Interviewer: The site on this target has a tryptophan at its surface, ringed by charged residues. What is the protein, and what faces that tryptophan?

Designer: It is a protein often found in actinomycetes, clustered with signal peptidase and/or RNaseHII, and the sequence may be only one domain of it. The binder is a 67-residue minibinder that meets the site with two helices and a loop. Both the structures and the shifts in binding here are a computer model's forecasts, not laboratory observations, so whether any version really binds is unknown.

Interviewer: Here are the two starting sequences.
Target: MSAEDLENYETDMELQLYREYRDVVGLFTYVVETERRFYLANHVDLQARSADGEVYFDLTLQDAWVWDVYRSARFVKNVRVITFKDVNVEELAKSDDLELLKASDLGNDLGN
Starting binder, the parent sequence as we begin: SRAEAEALERAYEREFRRLFRELRSGPNPEAAFIQLTRNGRSFERRMLEEFGIVLYDADGNPIPSRQ

Modelled complex:
Amino acid sequence: MSAEDLENYETDMELQLYREYRDVVGLFTYVVETERRFYLANHVDLQARSADGEVYFDLTLQDAWVWDVYRSARFVKNVRVITFKDVNVEELAKSDDLELLKASDLGNDLGN
Amino acid sequence: SRAEAEALERAYEREFRRLFRELRSGPNPEAAFIQLTRNGRSFERRMLEEFGIVLYDADGNPIPSRQ
């Protein structure tokens, strides 16, 4: 196997992960960014807490998709993240449009 | 060294935030996503191979060594 063949194989894996993200993003209400990962989720609870004079964030996500290339099970019921770094939460603006598209056929018929 | 590992971590975090914004709002979301994924894999590999630092997945399990 050549170095070019290896690079093409890895690019295909990464492209397949992007296609998964693109196909599922419309199923979720929120996108959440931490310092190292992002998540899609339908429920987000973000609490700022204090311990020993330090502020940290206690993040709970329910009904979530985890961006992680090494996981076989990226859809998870619960994720808990504790971080001293910034957490950014965005509400996805086009869920109704994507819901119309996704609810019809795209996820059921294609089997992607 | 520890300082080198921290510099790698800071560089990764800065690029992650920038690329995530490109994914969300930029002109080439596919390219940004692919680069995000490559950077994540490279960061995990380098932390382990260069510094012996095991990173953990979203469930708190150690990320396995490369095969």
């Amino acid at each position: 196997m050549s170095a070019e063949d290896l690079e093409n194989y890895e690019t295909d894996m990464e492209l397949q992960l992007y296609r998964e993200y693109r196909d599922v993003v419309g199923l979720f209400t929120y996108v959440v960014e931490t310092e190292r990962r992002f998540y899609l989720a339908n429920h987000v609870d973000l609490q700022a807490r204090s311990a020993d004079g330090e502020v940290y964030f206690d993040l709970t996500l329910q009904d979530a998709w985890v961006w992680d290339v090494y996981r076989s099970a990226r859809f998870v019921k619960n994720v808990r993240v504790i971080t001293f770094k910034d957490v950014n939460v965005e509400e996805l603006a086009k869920s109704d449009d994507l819901e119309l598209l996704k609810a019809s056929d795209l996820g059921n018929d294609l089997g992607n | 060294s520890r300082a080198e590992a921290e510099a790698l971590e800071r560089a990764y975090e800065r690029e992650f935030r920038r690329l995530f914004r490109e994914l969300r709002s930029g002109p080439n979301p596919e390219a940004a996503f692919i680069q995000l994924t490559r950077n994540g894999r490279s960061f995990e590999r380098r932390m382990l191979e260069e510094f012996g630092i095991v990173l953990y997945d979203a469930d708190g399990n150690p990320i396995p060594s490369r095969q």

Designer: The tryptophan is target Trp67. Binder Phe16, Phe33 and Leu36 pack against it. Around it, binder arginines face target glutamates, and binder glutamates face target Arg36 and Lys85.

Interviewer: The first round is arginine 17 to threonine, on helix 1. How would you characterise its predicted binding outcome?

Designer: Arg17 forms a salt bridge with target Glu33 and hydrogen-bonds to the backbone of Thr34 and Asp86. The prediction is impaired binding, so the parent sequence stays. Thr17 only grazes Glu33. Probably the uncharged, shorter side chain can't replace the salt bridge.

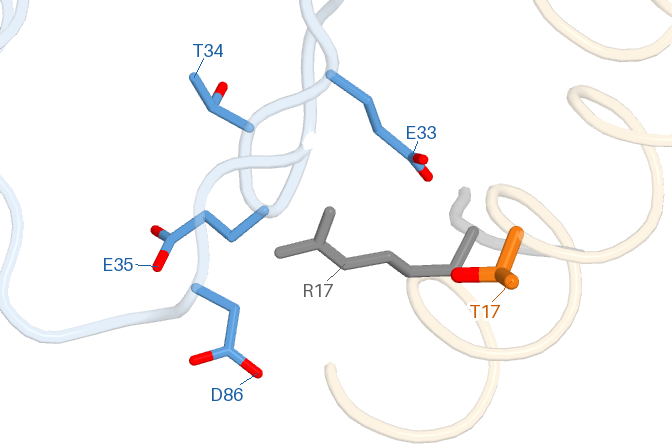
Arginine 17 to threonine, with the old side chain gray, the new one orange and target Glu33, Thr34, Glu35 and Asp86 blue. Only one of the repeated predictions is pictured each time, with dashes for its possible hydrogen bonds; the description keeps to bonds found in a majority of the models.

Interviewer: Next, phenylalanine 20 to arginine, also on helix 1. Is that mutation predicted to be neutral as far as binding goes?

Designer: Phe20 packs on target Val31, Glu33 and Phe38. Yes, it is predicted to be roughly neutral, and the parent sequence is kept. Arg20 pairs with Glu33 and still packs on Phe38, but neighboring Arg17 loses its own salt bridge to Glu33. One charge pair seems to be traded for another.

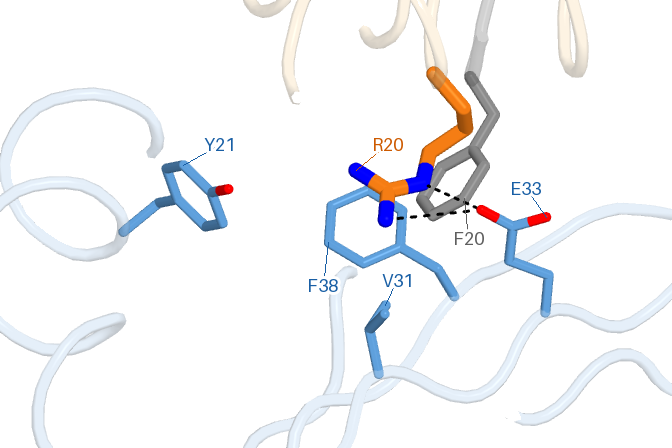
Phenylalanine 20 to arginine, near target Tyr21, Val31, Glu33 and Phe38.

Interviewer: Glutamate 13 to arginine reverses a charge on helix 1. Is the predicted binding higher or lower than the parent sequence's?

Designer: Glu13 packs on target Glu35 and forms a salt bridge with Lys85. Lower, most likely, so the mutation is dropped. Arg13 still packs on Glu35 but now sits near Lys85 with the same positive charge. Repulsion where there was attraction is the likely reason.

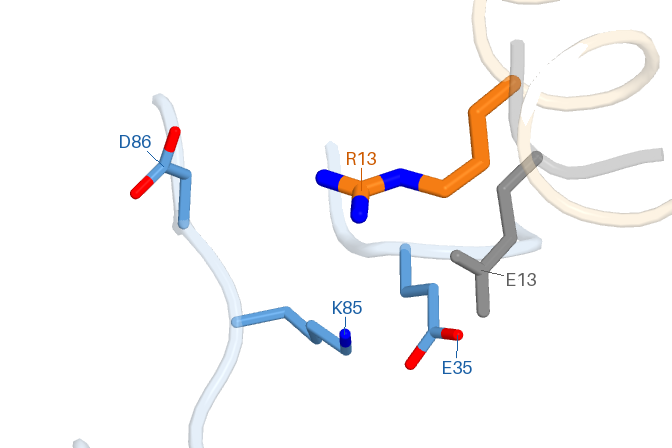
Glutamate 13 to arginine, near target Glu35, Lys85 and Asp86.

Interviewer: Now the loop: tyrosine 56 to leucine. Which is predicted to bind more strongly, the variant or the parent sequence?

Designer: Tyr56 contacts the target through its backbone, which hydrogen-bonds to Arg36 and Arg37. Neither; they look about equivalent in the prediction, and the parent sequence stays. Leu56 keeps the backbone bond to Arg37 and loses the one to Arg36. The side chain itself probably matters little here.

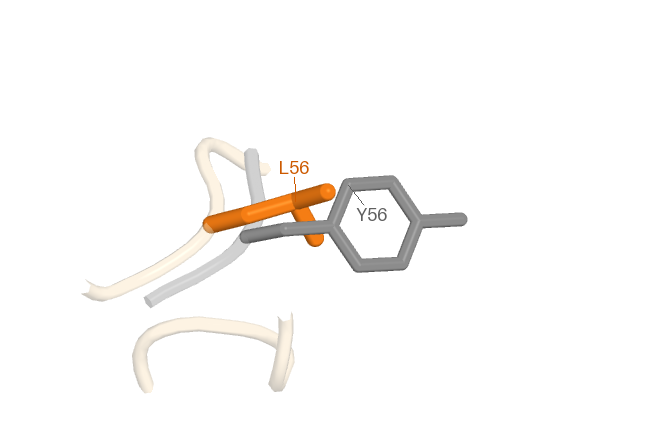
Tyrosine 56 to leucine, with no target residue close enough to be drawn.

Interviewer: Glutamate 44 to aspartate, on helix 2, keeps the charge and shortens the side chain. What is the predicted outcome?

Designer: Glu44 forms a salt bridge with target Arg36. Binding is predicted to be severely impaired, and the mutation is not carried forward. The model no longer finds a dependable way to dock the binder, so there are no new contacts to read. Aspartate's shorter reach may be the problem, though that hardly accounts for so large a drop.

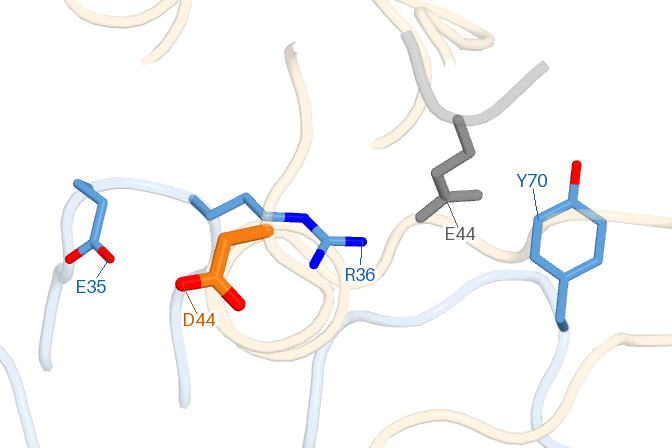
Glutamate 44 to aspartate, the variant laid onto the earlier design's pose, near target Glu35, Arg36 and Tyr70.

Interviewer: Tyrosine 12 to tryptophan swaps one aromatic for another on helix 1. Is it predicted to be neutral?

Designer: Tyr12 packs on target Arg36 and hydrogen-bonds to its backbone. No, it is predicted to be detrimental, and the parent sequence stands. Trp12 still packs on Arg36, but the hydrogen bond is gone. Losing the tyrosine's hydroxyl is a plausible cause; Arg17 and Arg38 also lose contacts.

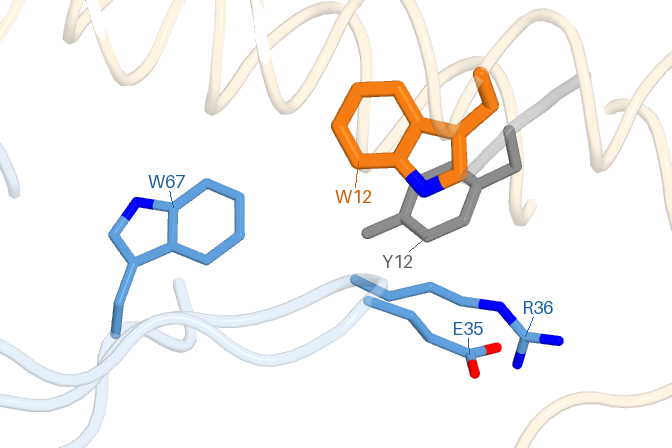
Tyrosine 12 to tryptophan, near target Glu35, Arg36 and Trp67.

Interviewer: Serine 25 to glutamate, near the end of helix 1. Does it raise or reduce the predicted binding?

Designer: Ser25 has no lasting contact with the target. Raise it, most likely, so Glu25 enters the parent sequence. Yet Glu25 doesn't touch the target either, and Arg38 even loses a hydrogen bond to Thr11. The contacts don't explain this predicted gain.

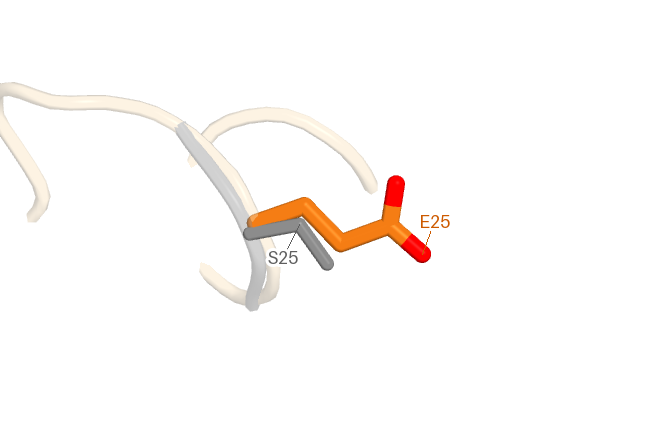
Serine 25 to glutamate, with no target residue close enough to be drawn.

Interviewer: Back to position 13, on the updated parent sequence: glutamate 13 to leucine. How do the two rank?

Designer: Glu13 packs on target Glu35 and Lys85 and pairs with the lysine's charge. The parent sequence is predicted to bind more strongly, so it is retained. Leu13 packs only on Glu35. A neutral side chain can't form the salt bridge, which is probably part of the cost; Tyr12 and Arg17 lose polar contacts too.

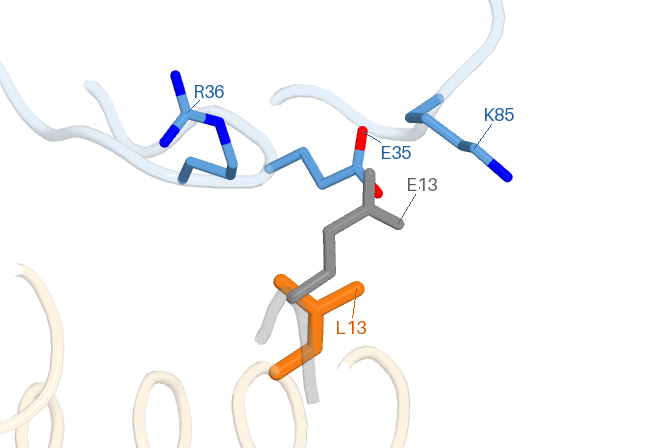
Glutamate 13 to leucine, near target Glu35, Arg36 and Lys85.

Interviewer: Glutamate 44 to isoleucine removes that charge altogether. How does the prediction characterise it?

Designer: In this parent sequence Glu44 pairs with target Arg36 and also hydrogen-bonds to Tyr70. Binding is predicted to be severely impaired, and Glu44 stays. Once more no reliable docked arrangement emerges. Isoleucine can make neither polar contact. Together with the aspartate result, this suggests that both the charge and the length of glutamate count.

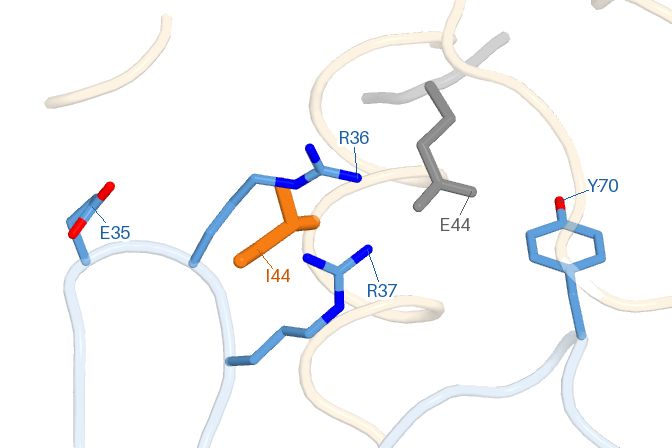
Glutamate 44 to isoleucine, the variant laid onto the earlier design's pose, near target Glu35, Arg36, Arg37 and Tyr70.

Interviewer: One residue earlier, phenylalanine 43 to aspartate. Is that predicted to be neutral?

Designer: Phe43 makes only slight contact with target Arg36. No, it is predicted to be strongly detrimental, and the parent sequence is unchanged. The model gives no trustworthy placement for the variant. So little contact can't explain so large a loss; perhaps the aromatic side chain supports the binder's own fold.

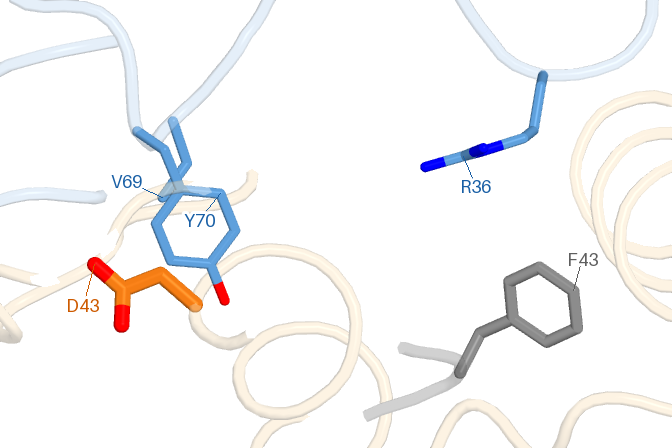
Phenylalanine 43 to aspartate, the variant laid onto the earlier design's pose, near target Arg36, Val69 and Tyr70.

Interviewer: Isoleucine 34 to alanine, on helix 2. Does the predicted binding go up or down?

Designer: Ile34 packs on target Leu15. Down, most likely, and by a wide margin, so the mutation is set aside. The predicted docking is no longer dependable. Alanine is also nonpolar but much smaller, so lost bulk is the likely culprit.

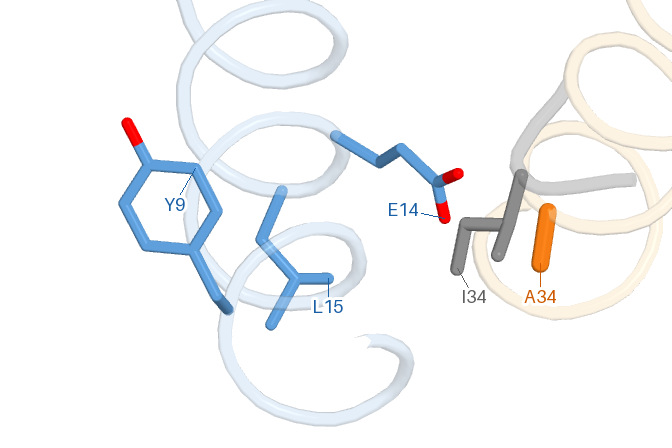
Isoleucine 34 to alanine, near target Tyr9, Glu14 and Leu15.

Interviewer: Leucine 23 to aspartate, on helix 1. Which version ranks higher?

Designer: Leu23 packs on target Tyr21 and Phe38. The parent sequence is predicted to be far stronger, and it remains. The variant has no credible docked position. A negative charge is probably a poor replacement for a nonpolar side chain beside two aromatic rings.

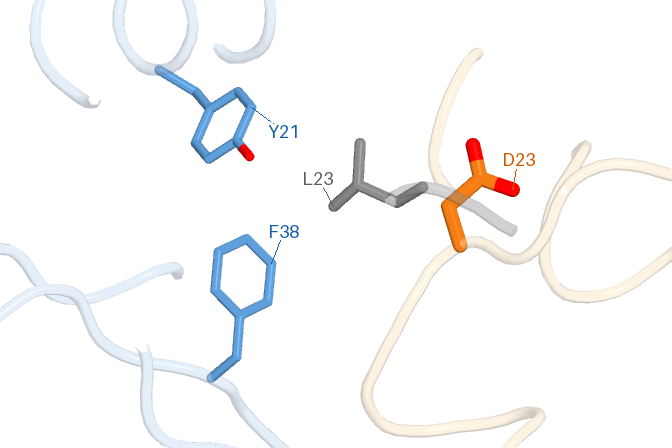
Leucine 23 to aspartate, the variant laid onto the earlier design's pose, near target Tyr21 and Phe38.

Interviewer: Proline 64 to alanine, in the loop. What is its predicted outcome?

Designer: Pro64 has no steady contact with the target. Binding is predicted to improve, so Ala64 joins Glu25 in the parent sequence. Ala64 makes no steady contact either, and nothing else at the interface accounts for the gain.

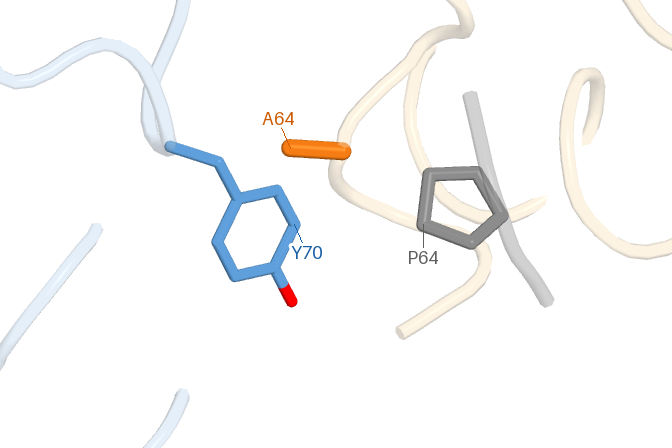
Proline 64 to alanine, the old binder laid onto the new pose, near target Tyr70.

Interviewer: Arginine 21 to tryptophan, on helix 1. Neutral or not, by the prediction?

Designer: Arg21 forms salt bridges with target Glu33 and Glu90. Not neutral: it is predicted to be detrimental, and Arg21 is kept. Trp21 has no lasting target contact. Arg66 gains a salt bridge with Asp68, but that apparently doesn't make up for the two lost charge pairs.

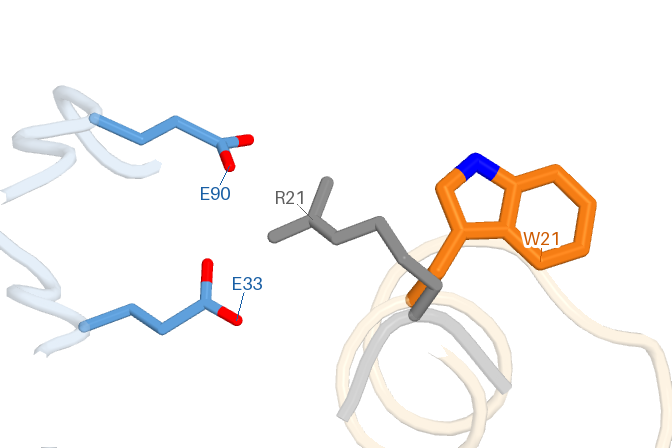
Arginine 21 to tryptophan, near target Glu33 and Glu90.

Interviewer: Position 34 returns with isoleucine 34 to histidine. Is the predicted binding stronger or weaker?

Designer: Ile34 touches target Glu14 and Leu15 only lightly in this parent sequence. Weaker, most likely, and greatly so; the mutation is rejected. No docked arrangement is predicted with confidence. Histidine has size but is polar, so with the alanine result, this position seems to need bulk that is also nonpolar.

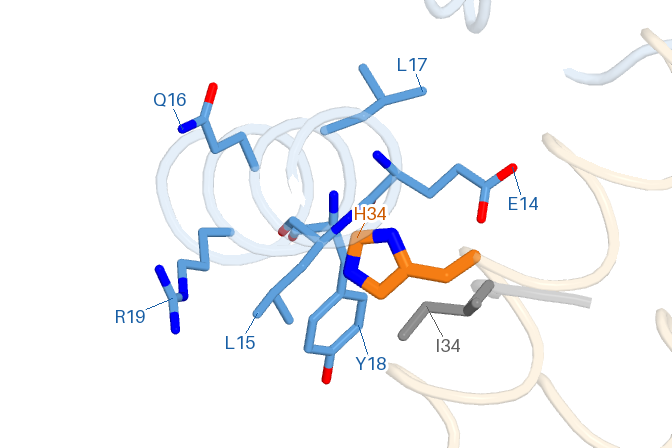
Isoleucine 34 to histidine, the variant laid onto the earlier design's pose, near target Glu14, Leu15, Gln16, Leu17, Tyr18 and Arg19.

Interviewer: Leucine 36 to threonine, on helix 2. How does it rank against the parent sequence?

Designer: Leu36 makes light contact with target Phe38 and Trp67. The parent sequence is predicted to bind more strongly and is retained. Thr36 keeps only a faint touch on Trp67. A smaller, more polar side chain probably suits these aromatic neighbors less well.

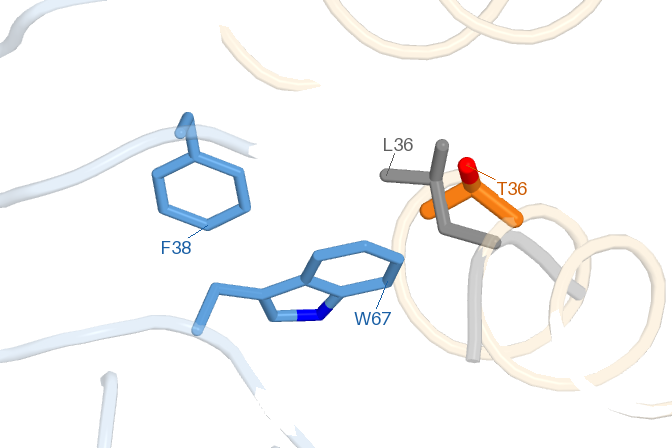
Leucine 36 to threonine, near target Phe38 and Trp67.

Interviewer: Alanine 58 to aspartate, in the loop. How would you characterise the predicted outcome?

Designer: Ala58 lightly touches target Arg37, Tyr39, Val79 and Arg80. Binding is predicted to improve, and Asp58 is adopted. It forms a salt bridge with Arg37, hydrogen-bonds to Tyr39 and packs on Tyr39 and Val79. The new charge pair with Arg37 is a likely contributor.

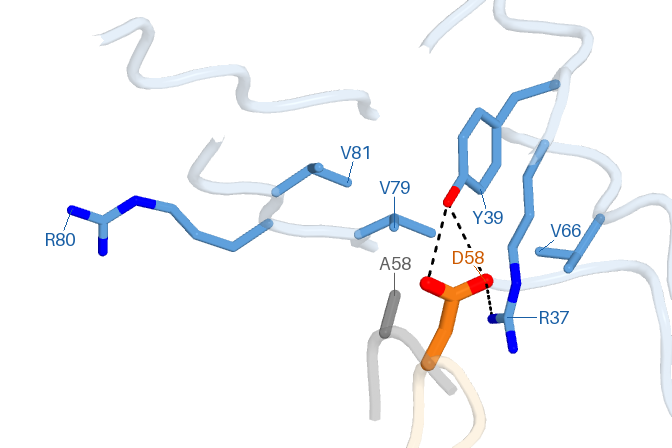
Alanine 58 to aspartate, near target Arg37, Tyr39, Val66, Val79, Arg80 and Val81.

Interviewer: So which design comes out on top?

Designer: The one carrying serine 25 to glutamate, proline 64 to alanine and alanine 58 to aspartate. It is predicted to bind far better than the starting design.
Best design: SRAEAEALERAYEREFRRLFRELREGPNPEAAFIQLTRNGRSFERRMLEEFGIVLYDDDGNPIASRQ

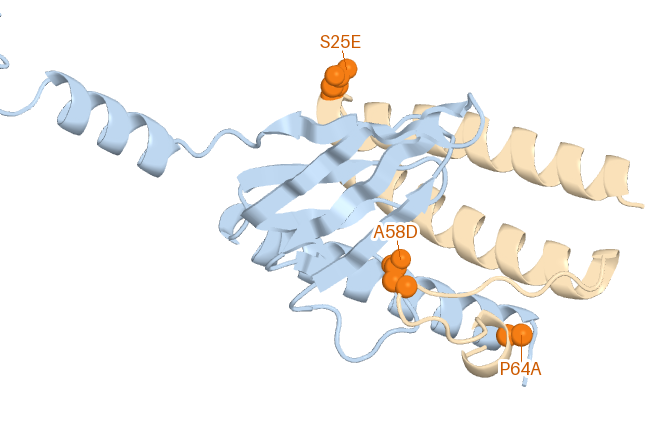
The whole final complex, target pale blue and binder pale orange, with the side chains that differ from the start as orange spheres.

Interviewer: What does this target want from a binder?

Designer: The predictions favor matching its charges. Arginines at 17 and 21 suit target Glu33, with Glu90 also in reach of Arg21. Glutamate at 13 suits Lys85, and glutamate at 44, at full length, suits Arg36. Aspartate at 58 suits Arg37. Tyrosine at 12 is favored over tryptophan, probably for its hydrogen bond to Arg36.

They also favor nonpolar side chains at 23, 34 and 36, facing Tyr21, Leu15 and the Phe38–Trp67 patch, and an aromatic at 43, where the reason is unclear. Avoid a positive charge near Lys85, an acid at 23 or 43, and trimming or polarity at 34.

Positions 20 and 56 look tolerant of the single swaps tried there. Positions 25 and 64 are a caution: changes there are predicted to help without touching the target, so contacts alone don't tell the whole story.